# A minibinder for a peptidyl-prolyl isomerase

A tryptophan stands out on a short helix of our target, a peptidyl-prolyl cis-trans isomerase, with a glutamate beside it and a phenylalanine nearby. We began with a 75-residue minibinder spanning that patch and the surrounding loops. Every structure and binding effect here was computed, and none was measured.

The target sequence: MANVYFEISVDNLPAGRISFKLWDDVVPITARNFRELATGQNGFGYQGSVIHRAIPGFMVQGGDFVTGTGVGGKSIYGAKFKDENLSQKHDRPYLLSMANTGRDTNSSQFLITTAAAEWLDGKHVLFGEVVEGEALIRRIESYGNKAGVISRRVVVTRSGAL

The starting binder: MTKEKLKQALVLAMLESEEYKAEDIFNMTDEELDKILEEFDEFAKEKGKDAEKYFKEGPYPGEQFREFKKWKKEQ

Predicted complex (target, then binder):
């Protein structure tokens, strides 16, 4: 299946691309949601959305294209969808995982790990990994703080499938 | 889990609980966060765990912190 890309701007200046391999064989439902939100083929998705939270040493978080603040989002299936597979481990940086507010509350928000985060295991659906743009992710991470407040405007200016 | 990771798990729980804004957490000193983590560890021990085990095996992050705050009010 095609990889996903995000073109990133920082404070309105082009900053590069992040690309993801999705694990369609283990999490086809979750991967389809992310890919179709990246292409925007259903009329909504990640293009124009922000990275709203970054906690150095832990993760960066985005995908709330509804509010831009972390309180919103929606999936291609409706408001929320079930945890598809919780067996994968957050055992390294540059993993792609669903953010959520509890069991079976996946929508569109995602996080990208910048370190192992084992306390998320069994609670967050892992569904992919970064294959391009690790340095750009470290740059975005550096704009965060211990409380997750991000000091730069980081925008997914374009997204799609490769 | 290192102490730094425990604090990261605590901060996520605080943020997801909706009892703290990110600004409130940002303005906390490391000593204040350390104290909250120590209190959280006491809470976890009353449930037969420690902080690390509760973060890993307990409910989702927001509920983790809300349960802790409820326990703290009852002290």
């Amino acid at each position: 299946m095609a990889n996903v890309y995000f073109e990133i701007s920082v404070d309105n200046l082009p900053a590069g691309r992040i690309s993801f391999k999705l694990w369609d064989d283990v999490v086809p439902i979750t991967a389809r949601n992310f890919r179709e939100l990246a292409t925007g083929q259903n009329g909504f998705g990640y293009q124009g959305s922000v990275i709203h939270r970054a906690i150095p040493g832990f993760m960066v978080q985005g995908g709330d294209f509804v509010t831009g603040t972390g309180v919103g989002g929606k999936s291609i299936y409706g408001a929320k969808f079930k945890d598809e597979n919780l067996s994968q481990k957050h055992d390294r940086p540059y993993l792609l995982s669903m953010a959520n507010t509890g069991r079976d509350t996946n929508s569109s928000q995602f996080l990208i790990t910048t370190a192992a985060a084992e306390w998320l295991d069994g609670k967050h659906v892992l569904f992919g990994e970064v294959v391009e743009g690790e340095a750009l992710i470290r740059r975005i991470e550096s704009y965060g703080n211990k409380a997750g407040v991000i000091s730069r405007r980081v925008v997914v200016t374009r997204s799609g499938a490769l | 889990m290192t102490k730094e990771k425990l604090k990261q798990a605590l901060v996520l729980a605080m943020l997801e609980s909706e009892e703290y804004k990110a600004e409130d957490i940002f303005n906390m000193t490391d000593e204040e966060l350390d104290k909250i983590l120590e209190e959280f560890d006491e809470f976890a021990k009353e449930k037969g765990k420690d902080a690390e085990k509760y973060f890993k095996e307990g409910p989702y992050p927001g509920e983790q912190f809300r349960e802790f705050k409820k326990w703290k009010k009852e002290q």

Each mutant was built on the current lead, initially the starting binder, and compared with it.

## The edges of the site

Changing binder valine 11 to lysine was predicted to destabilize the complex greatly. Valine had only grazed the target's Ile55, Lys146 and Ala147. Lysine hydrogen-bonded to the Lys146 backbone, but binder Leu33 lost its packing there, and bringing two positive charges together may have added to the cost.

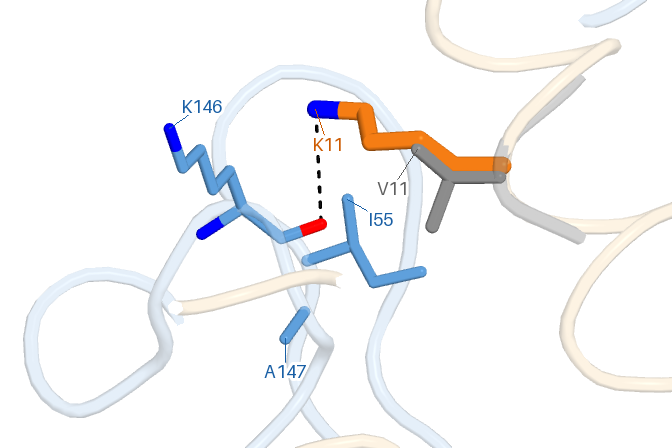
Binder valine 11 to lysine near target Ile55, Lys146 and Ala147, with the old side chain gray, the new one orange and target residues blue. Only one of the repeated predictions is pictured each time, with dashes for its possible hydrogen bonds; a bond that most other predictions lack is treated as absent in the text.

Glutamine 64 to histidine gave a far poorer predicted binder. A glancing contact with target Lys123 disappeared, and the backbone hydrogen bond to that lysine passed from binder Lys56 to Pro59. Perhaps the intervening loop shifted unfavorably.

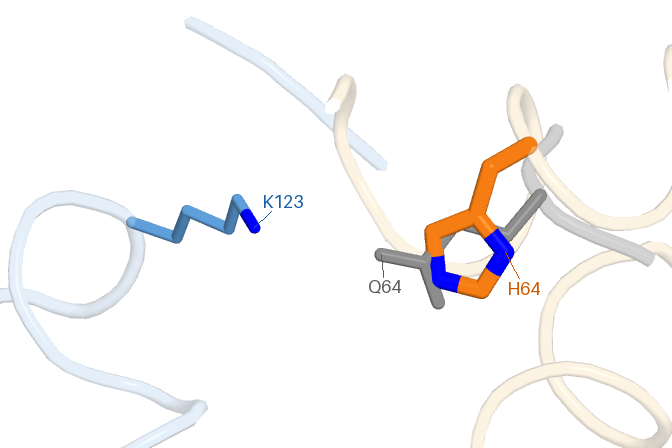
Binder glutamine 64 to histidine, near target Lys123.

For tyrosine 60 to aspartate, the predicted effect was strongly negative. Tyrosine had hydrogen-bonded to target Asp83 and lain against Asn100, Gly102, Arg103 and Lys123. Aspartate reached only Thr101 and Gly102, probably lacking the length and flat surface this spot needed.

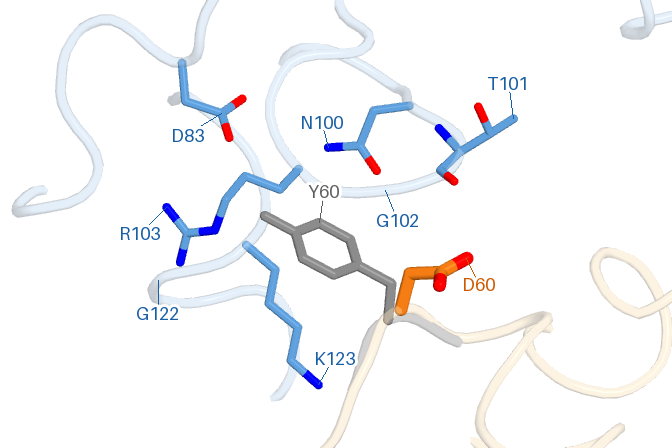
Binder tyrosine 60 to aspartate, with target Asp83, Asn100, Gly102, Arg103 and Lys123.

## Around the target's Trp119 and Phe58

Next came alanine 9 to leucine with phenylalanine 55 to glutamine, a pair computed to be highly unfavorable. Originally, alanine rested on target Trp119 and the phenylalanine's backbone bonded to Lys123. The mutant could not be placed reliably, so its contacts offered no explanation.

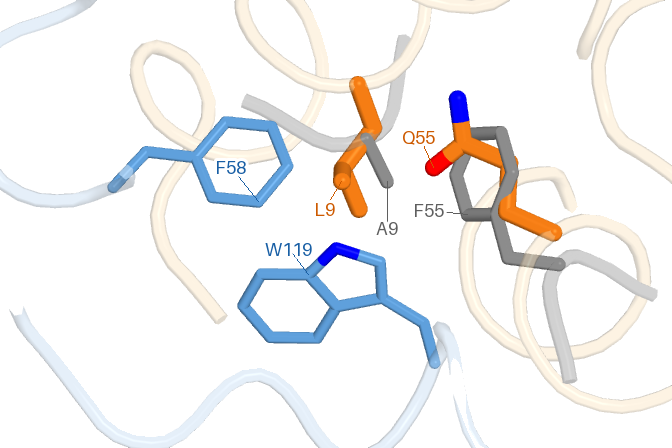
Binder alanine 9 to leucine and phenylalanine 55 to glutamine, with target Phe58 and Trp119.

A mutant combining alanine 9 to serine and leucine 12 to alanine was predicted to bind much more weakly. Its position on the target was also uncertain. The original residues covered target Trp119 and Phe58, respectively, so losing hydrophobic surface was a plausible cause.

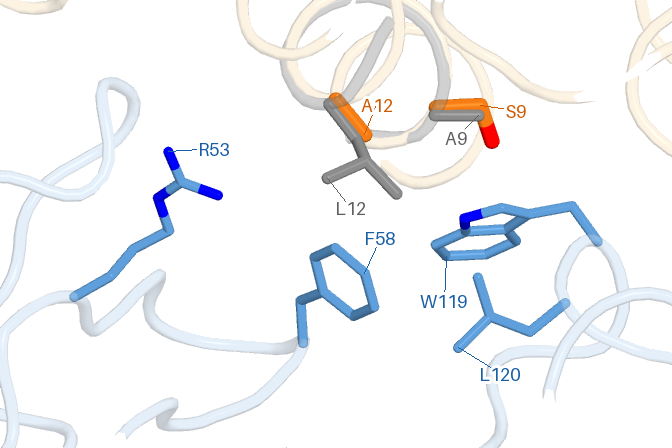
Binder alanine 9 to serine and leucine 12 to alanine, with target Phe58, Trp119 and Leu120.

## From the target's Lys146 loop to Glu118

Valine 11 to tryptophan, together with phenylalanine 26 to lysine, was predicted to destabilize the complex severely. Tryptophan pressed against target Lys146 and Ala147, and binder Leu33 again lost its contact, suggesting crowding. Meanwhile, position 26 gave up its packing on target Asn145, so either mutation could have contributed.

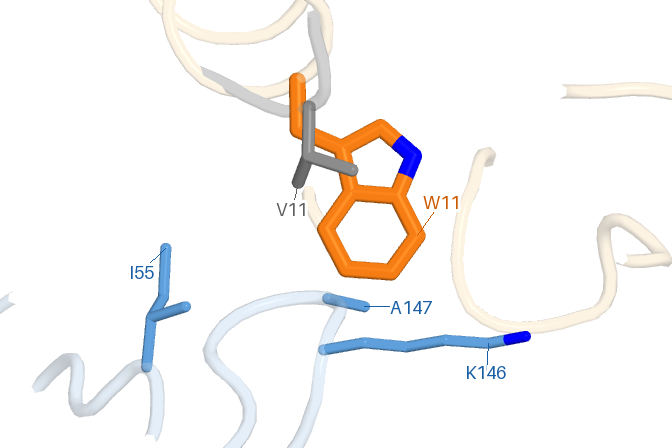
Binder valine 11 to tryptophan, with target Ile55, Lys146 and Ala147.

Pairing lysine 5 to alanine with alanine 9 to leucine produced a much poorer predicted binder. No dependable binding geometry emerged. Alanine could not keep the lysine's salt bridge to target Glu118, and leucine may have been too bulky against Trp119.

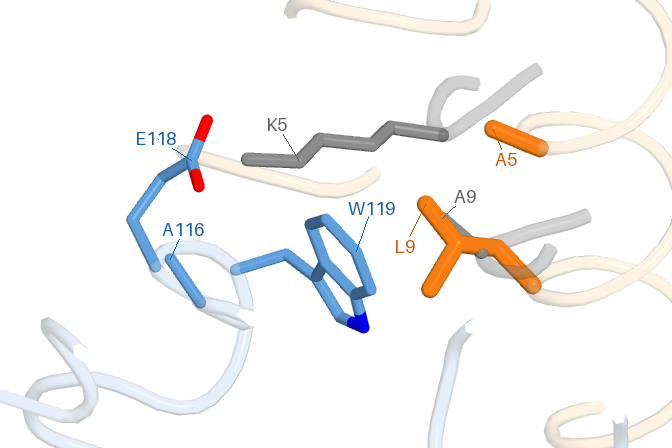
Binder lysine 5 to alanine and alanine 9 to leucine, with target Glu118 and Trp119.

The predicted effect of alanine 22 to methionine plus glycine 58 to alanine was sharply negative. Methionine reached target His52, Arg53, Gly148 and Val149, and binder Ala58 kept the backbone bond to Lys123. Binder Phe26 gained a contact, while Met1 and Leu33 lost theirs with target Glu118 and Lys146. These changes did not single out a cause.

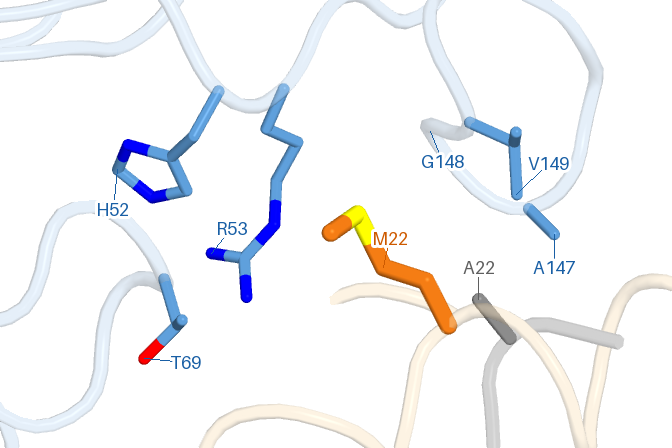
Binder alanine 22 to methionine, with target His52, Arg53, Gly148 and Val149.

With lysine 56 to glutamate, the binder was predicted to bind more weakly. Packing on target Trp119 and the backbone bond to Lys123 survived, but a negative charge now sat close to Glu118, making repulsion the likely reason. Binder Met1 also lost contact with that glutamate.

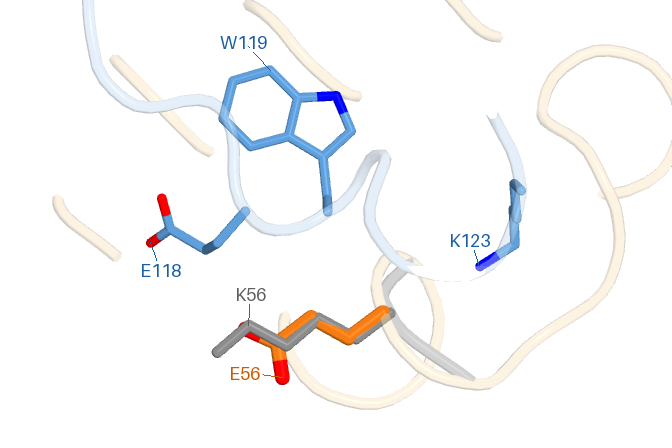
Binder lysine 56 to glutamate, with target Glu118, Trp119 and Lys123.

## The loops beside the target's Phe58 and Arg53

Glutamine 8 to asparagine with proline 61 to arginine was computed to be very unfavorable. The shorter amide still touched target Phe58 and Trp119 but lost the hydrogen bond to the Pro56 backbone. Where proline had brushed Lys123, arginine bonded to His124 and the Asn100 backbone, while binder Tyr60 lost its packing on Asn100. The new bonds apparently could not offset the disruption.

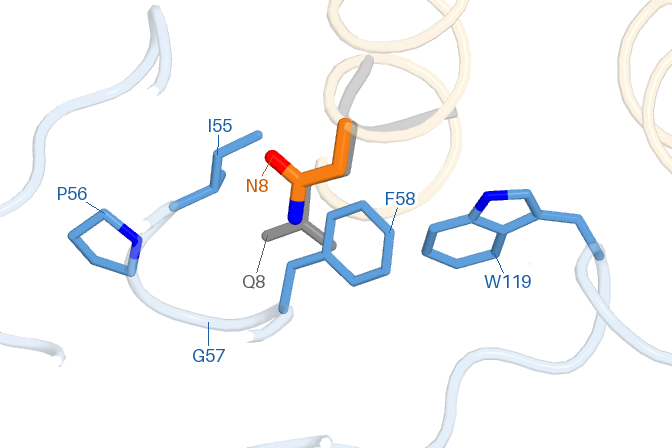
Binder glutamine 8 to asparagine, with target Pro56, Phe58 and Trp119.

On its own, alanine 22 to methionine was predicted to stabilize the complex, and this mutant became the current lead. Alanine had scarcely reached the target, whereas methionine lay against Arg53, Gly148 and Val149, probably filling a gap. Binder Phe26 also gained target Val149, although Met1 lost Glu118. In hindsight, glycine 58 to alanine was the damaging partner earlier, perhaps because that loop needed glycine's backbone freedom.

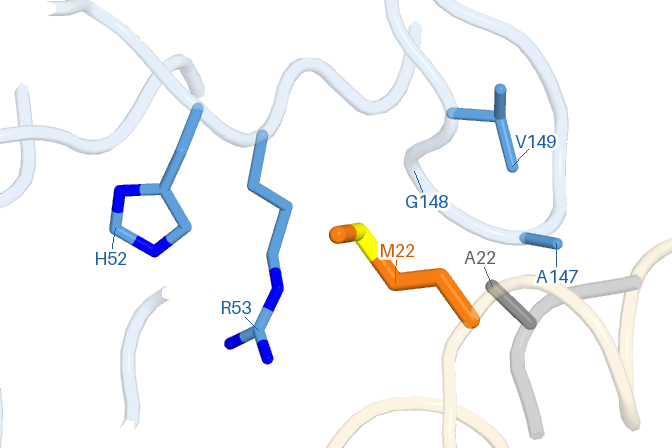
Binder alanine 22 to methionine, with target Arg53, Gly148 and Val149.

## The loops facing the target's Lys123

Phenylalanine 26 to lysine with lysine 56 to isoleucine was computed to be roughly neutral, and was not kept. Position 26 retained target Val149 but lost Asn145. Position 56 retained its backbone bond to Lys123 but left Glu118 and Trp119. Those side-chain contacts seemed dispensable, unless the two mutations offset each other.

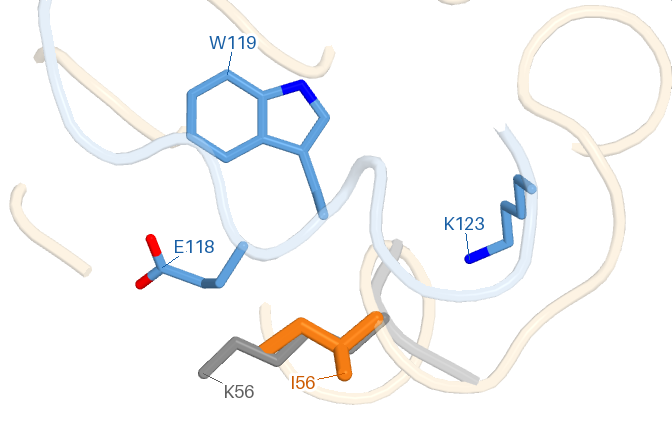
Binder lysine 56 to isoleucine, with target Glu118, Trp119 and Lys123.

Combining glutamate 23 to lysine and glycine 58 to asparagine was predicted to destabilize the complex badly. Glutamate had only skimmed target Val149, while glycine bonded to Lys123 through its backbone. The mutant's placement was uncertain, but the result fitted a preference for glycine without isolating it.

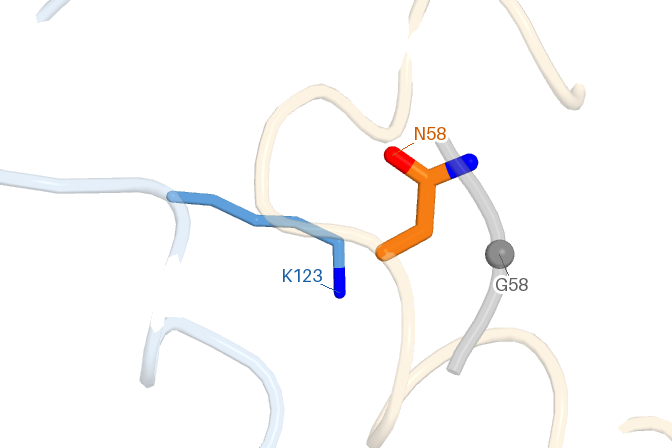
Binder glycine 58 to asparagine near target Lys123, with the mutant overlaid on the earlier design's pose.

Glutamine 8 to lysine plus tyrosine 60 to glycine made a far poorer predicted binder. Lysine lay against target Gly57, Phe58 and Trp119 without bonding to Pro56. Glycine gave up nearly all the tyrosine's contacts, and binder Lys56 lost target Glu118. Either mutation could have been costly.

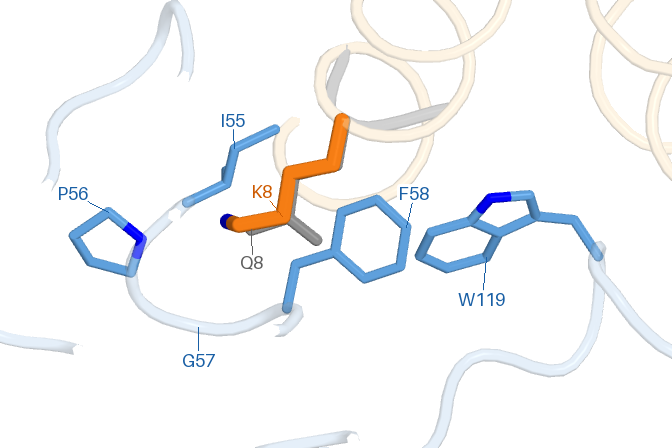
Binder glutamine 8 to lysine, with target Pro56, Gly57, Phe58 and Trp119.

## Along the binder's first helix

Lysine 5 to histidine was predicted to make the design bind far more weakly. Histidine still touched target Trp119, but the salt bridge to Glu118 vanished, as did binder Gln8's packing on Trp119. A shorter, mostly neutral side chain apparently could not substitute.

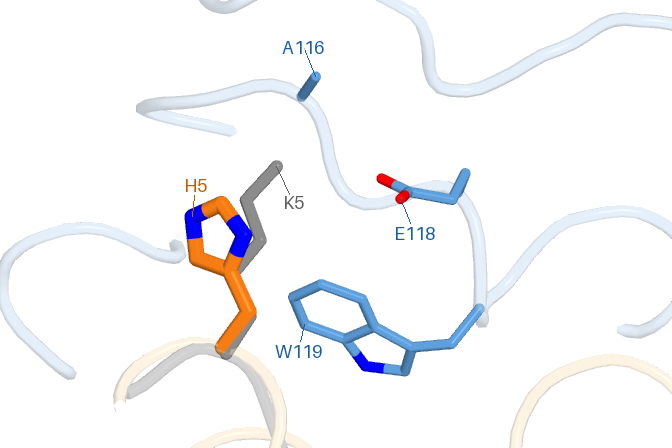
Binder lysine 5 to histidine, with target Ala116, Glu118 and Trp119.

For leucine 12 to phenylalanine with phenylalanine 26 to tryptophan, the predicted effect was positive, and both joined Met22 in the current lead. Leucine had packed against target Phe58 alone, while the new ring also reached Met59, Leu120 and His124. Tryptophan kept Asn145 but lost Val149. Better filling of the hydrophobic pocket was a plausible explanation, though neither mutation was tested alone.

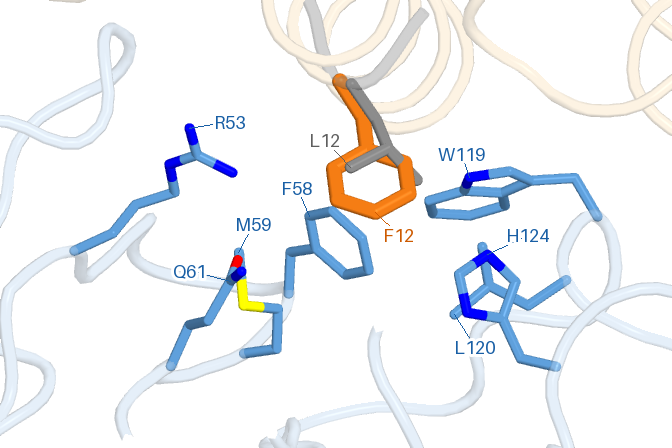
Binder leucine 12 to phenylalanine, with target Phe58, Met59, Leu120 and His124.

Lysine 5 to aspartate with glutamate 18 to glutamine was computed to be unfavorable. Position 5 kept target Trp119 but lost the Glu118 salt bridge and a hydrogen bond to the Ala116 backbone, while position 18 still only grazed Thr101. Binder Lys56 picked up a salt bridge to Glu118, but Glu52 came close to that like charge and Gln8 lost Trp119. Losing Lys5 was the likelier cause.

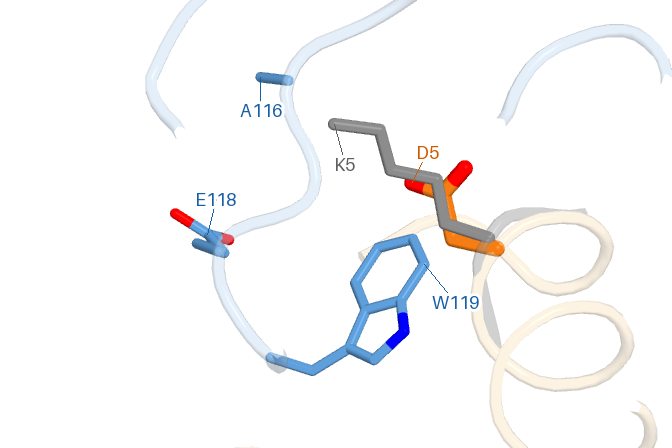
Binder lysine 5 to aspartate, with target Ala116, Glu118 and Trp119.

## What this target wanted

The best design carried leucine 12 to phenylalanine, alanine 22 to methionine and phenylalanine 26 to tryptophan. It was a better predicted binder than the start, with a confidently modelled interface.

Its sequence: MTKEKLKQALVFAMLESEEYKMEDIWNMTDEELDKILEEFDEFAKEKGKDAEKYFKEGPYPGEQFREFKKWKKEQ

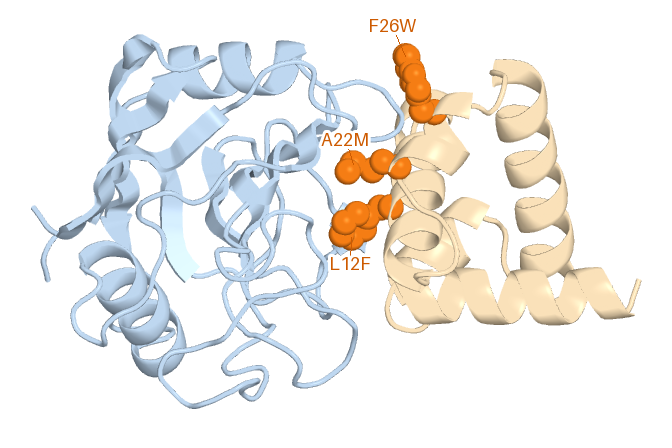
The final complex, with the target pale blue, the binder pale orange and side chains differing from the start as orange spheres.

The predictions favored binder Lys5 paired with target Glu118, Met22 against the Arg53 and Val149 surface, and Tyr60 reaching Asp83. Evidence from paired mutations also supported a hydrogen-bonding glutamine at 8, an aromatic ring at 12 in the Phe58 pocket, and alanine at 9 against Trp119. The binder's Glu16 and Asp30 formed salt bridges to target Arg53 and Lys146 throughout the leads' start and finish, but were never varied.

Binder position 26 appeared tolerant. Elsewhere, the predictions argued against acidic residues near target Glu118, long or bulky side chains at binder position 11, and replacing Gly58 or Gln64 near target Lys123. They favored filling open space while preserving existing hydrogen bonds and salt bridges.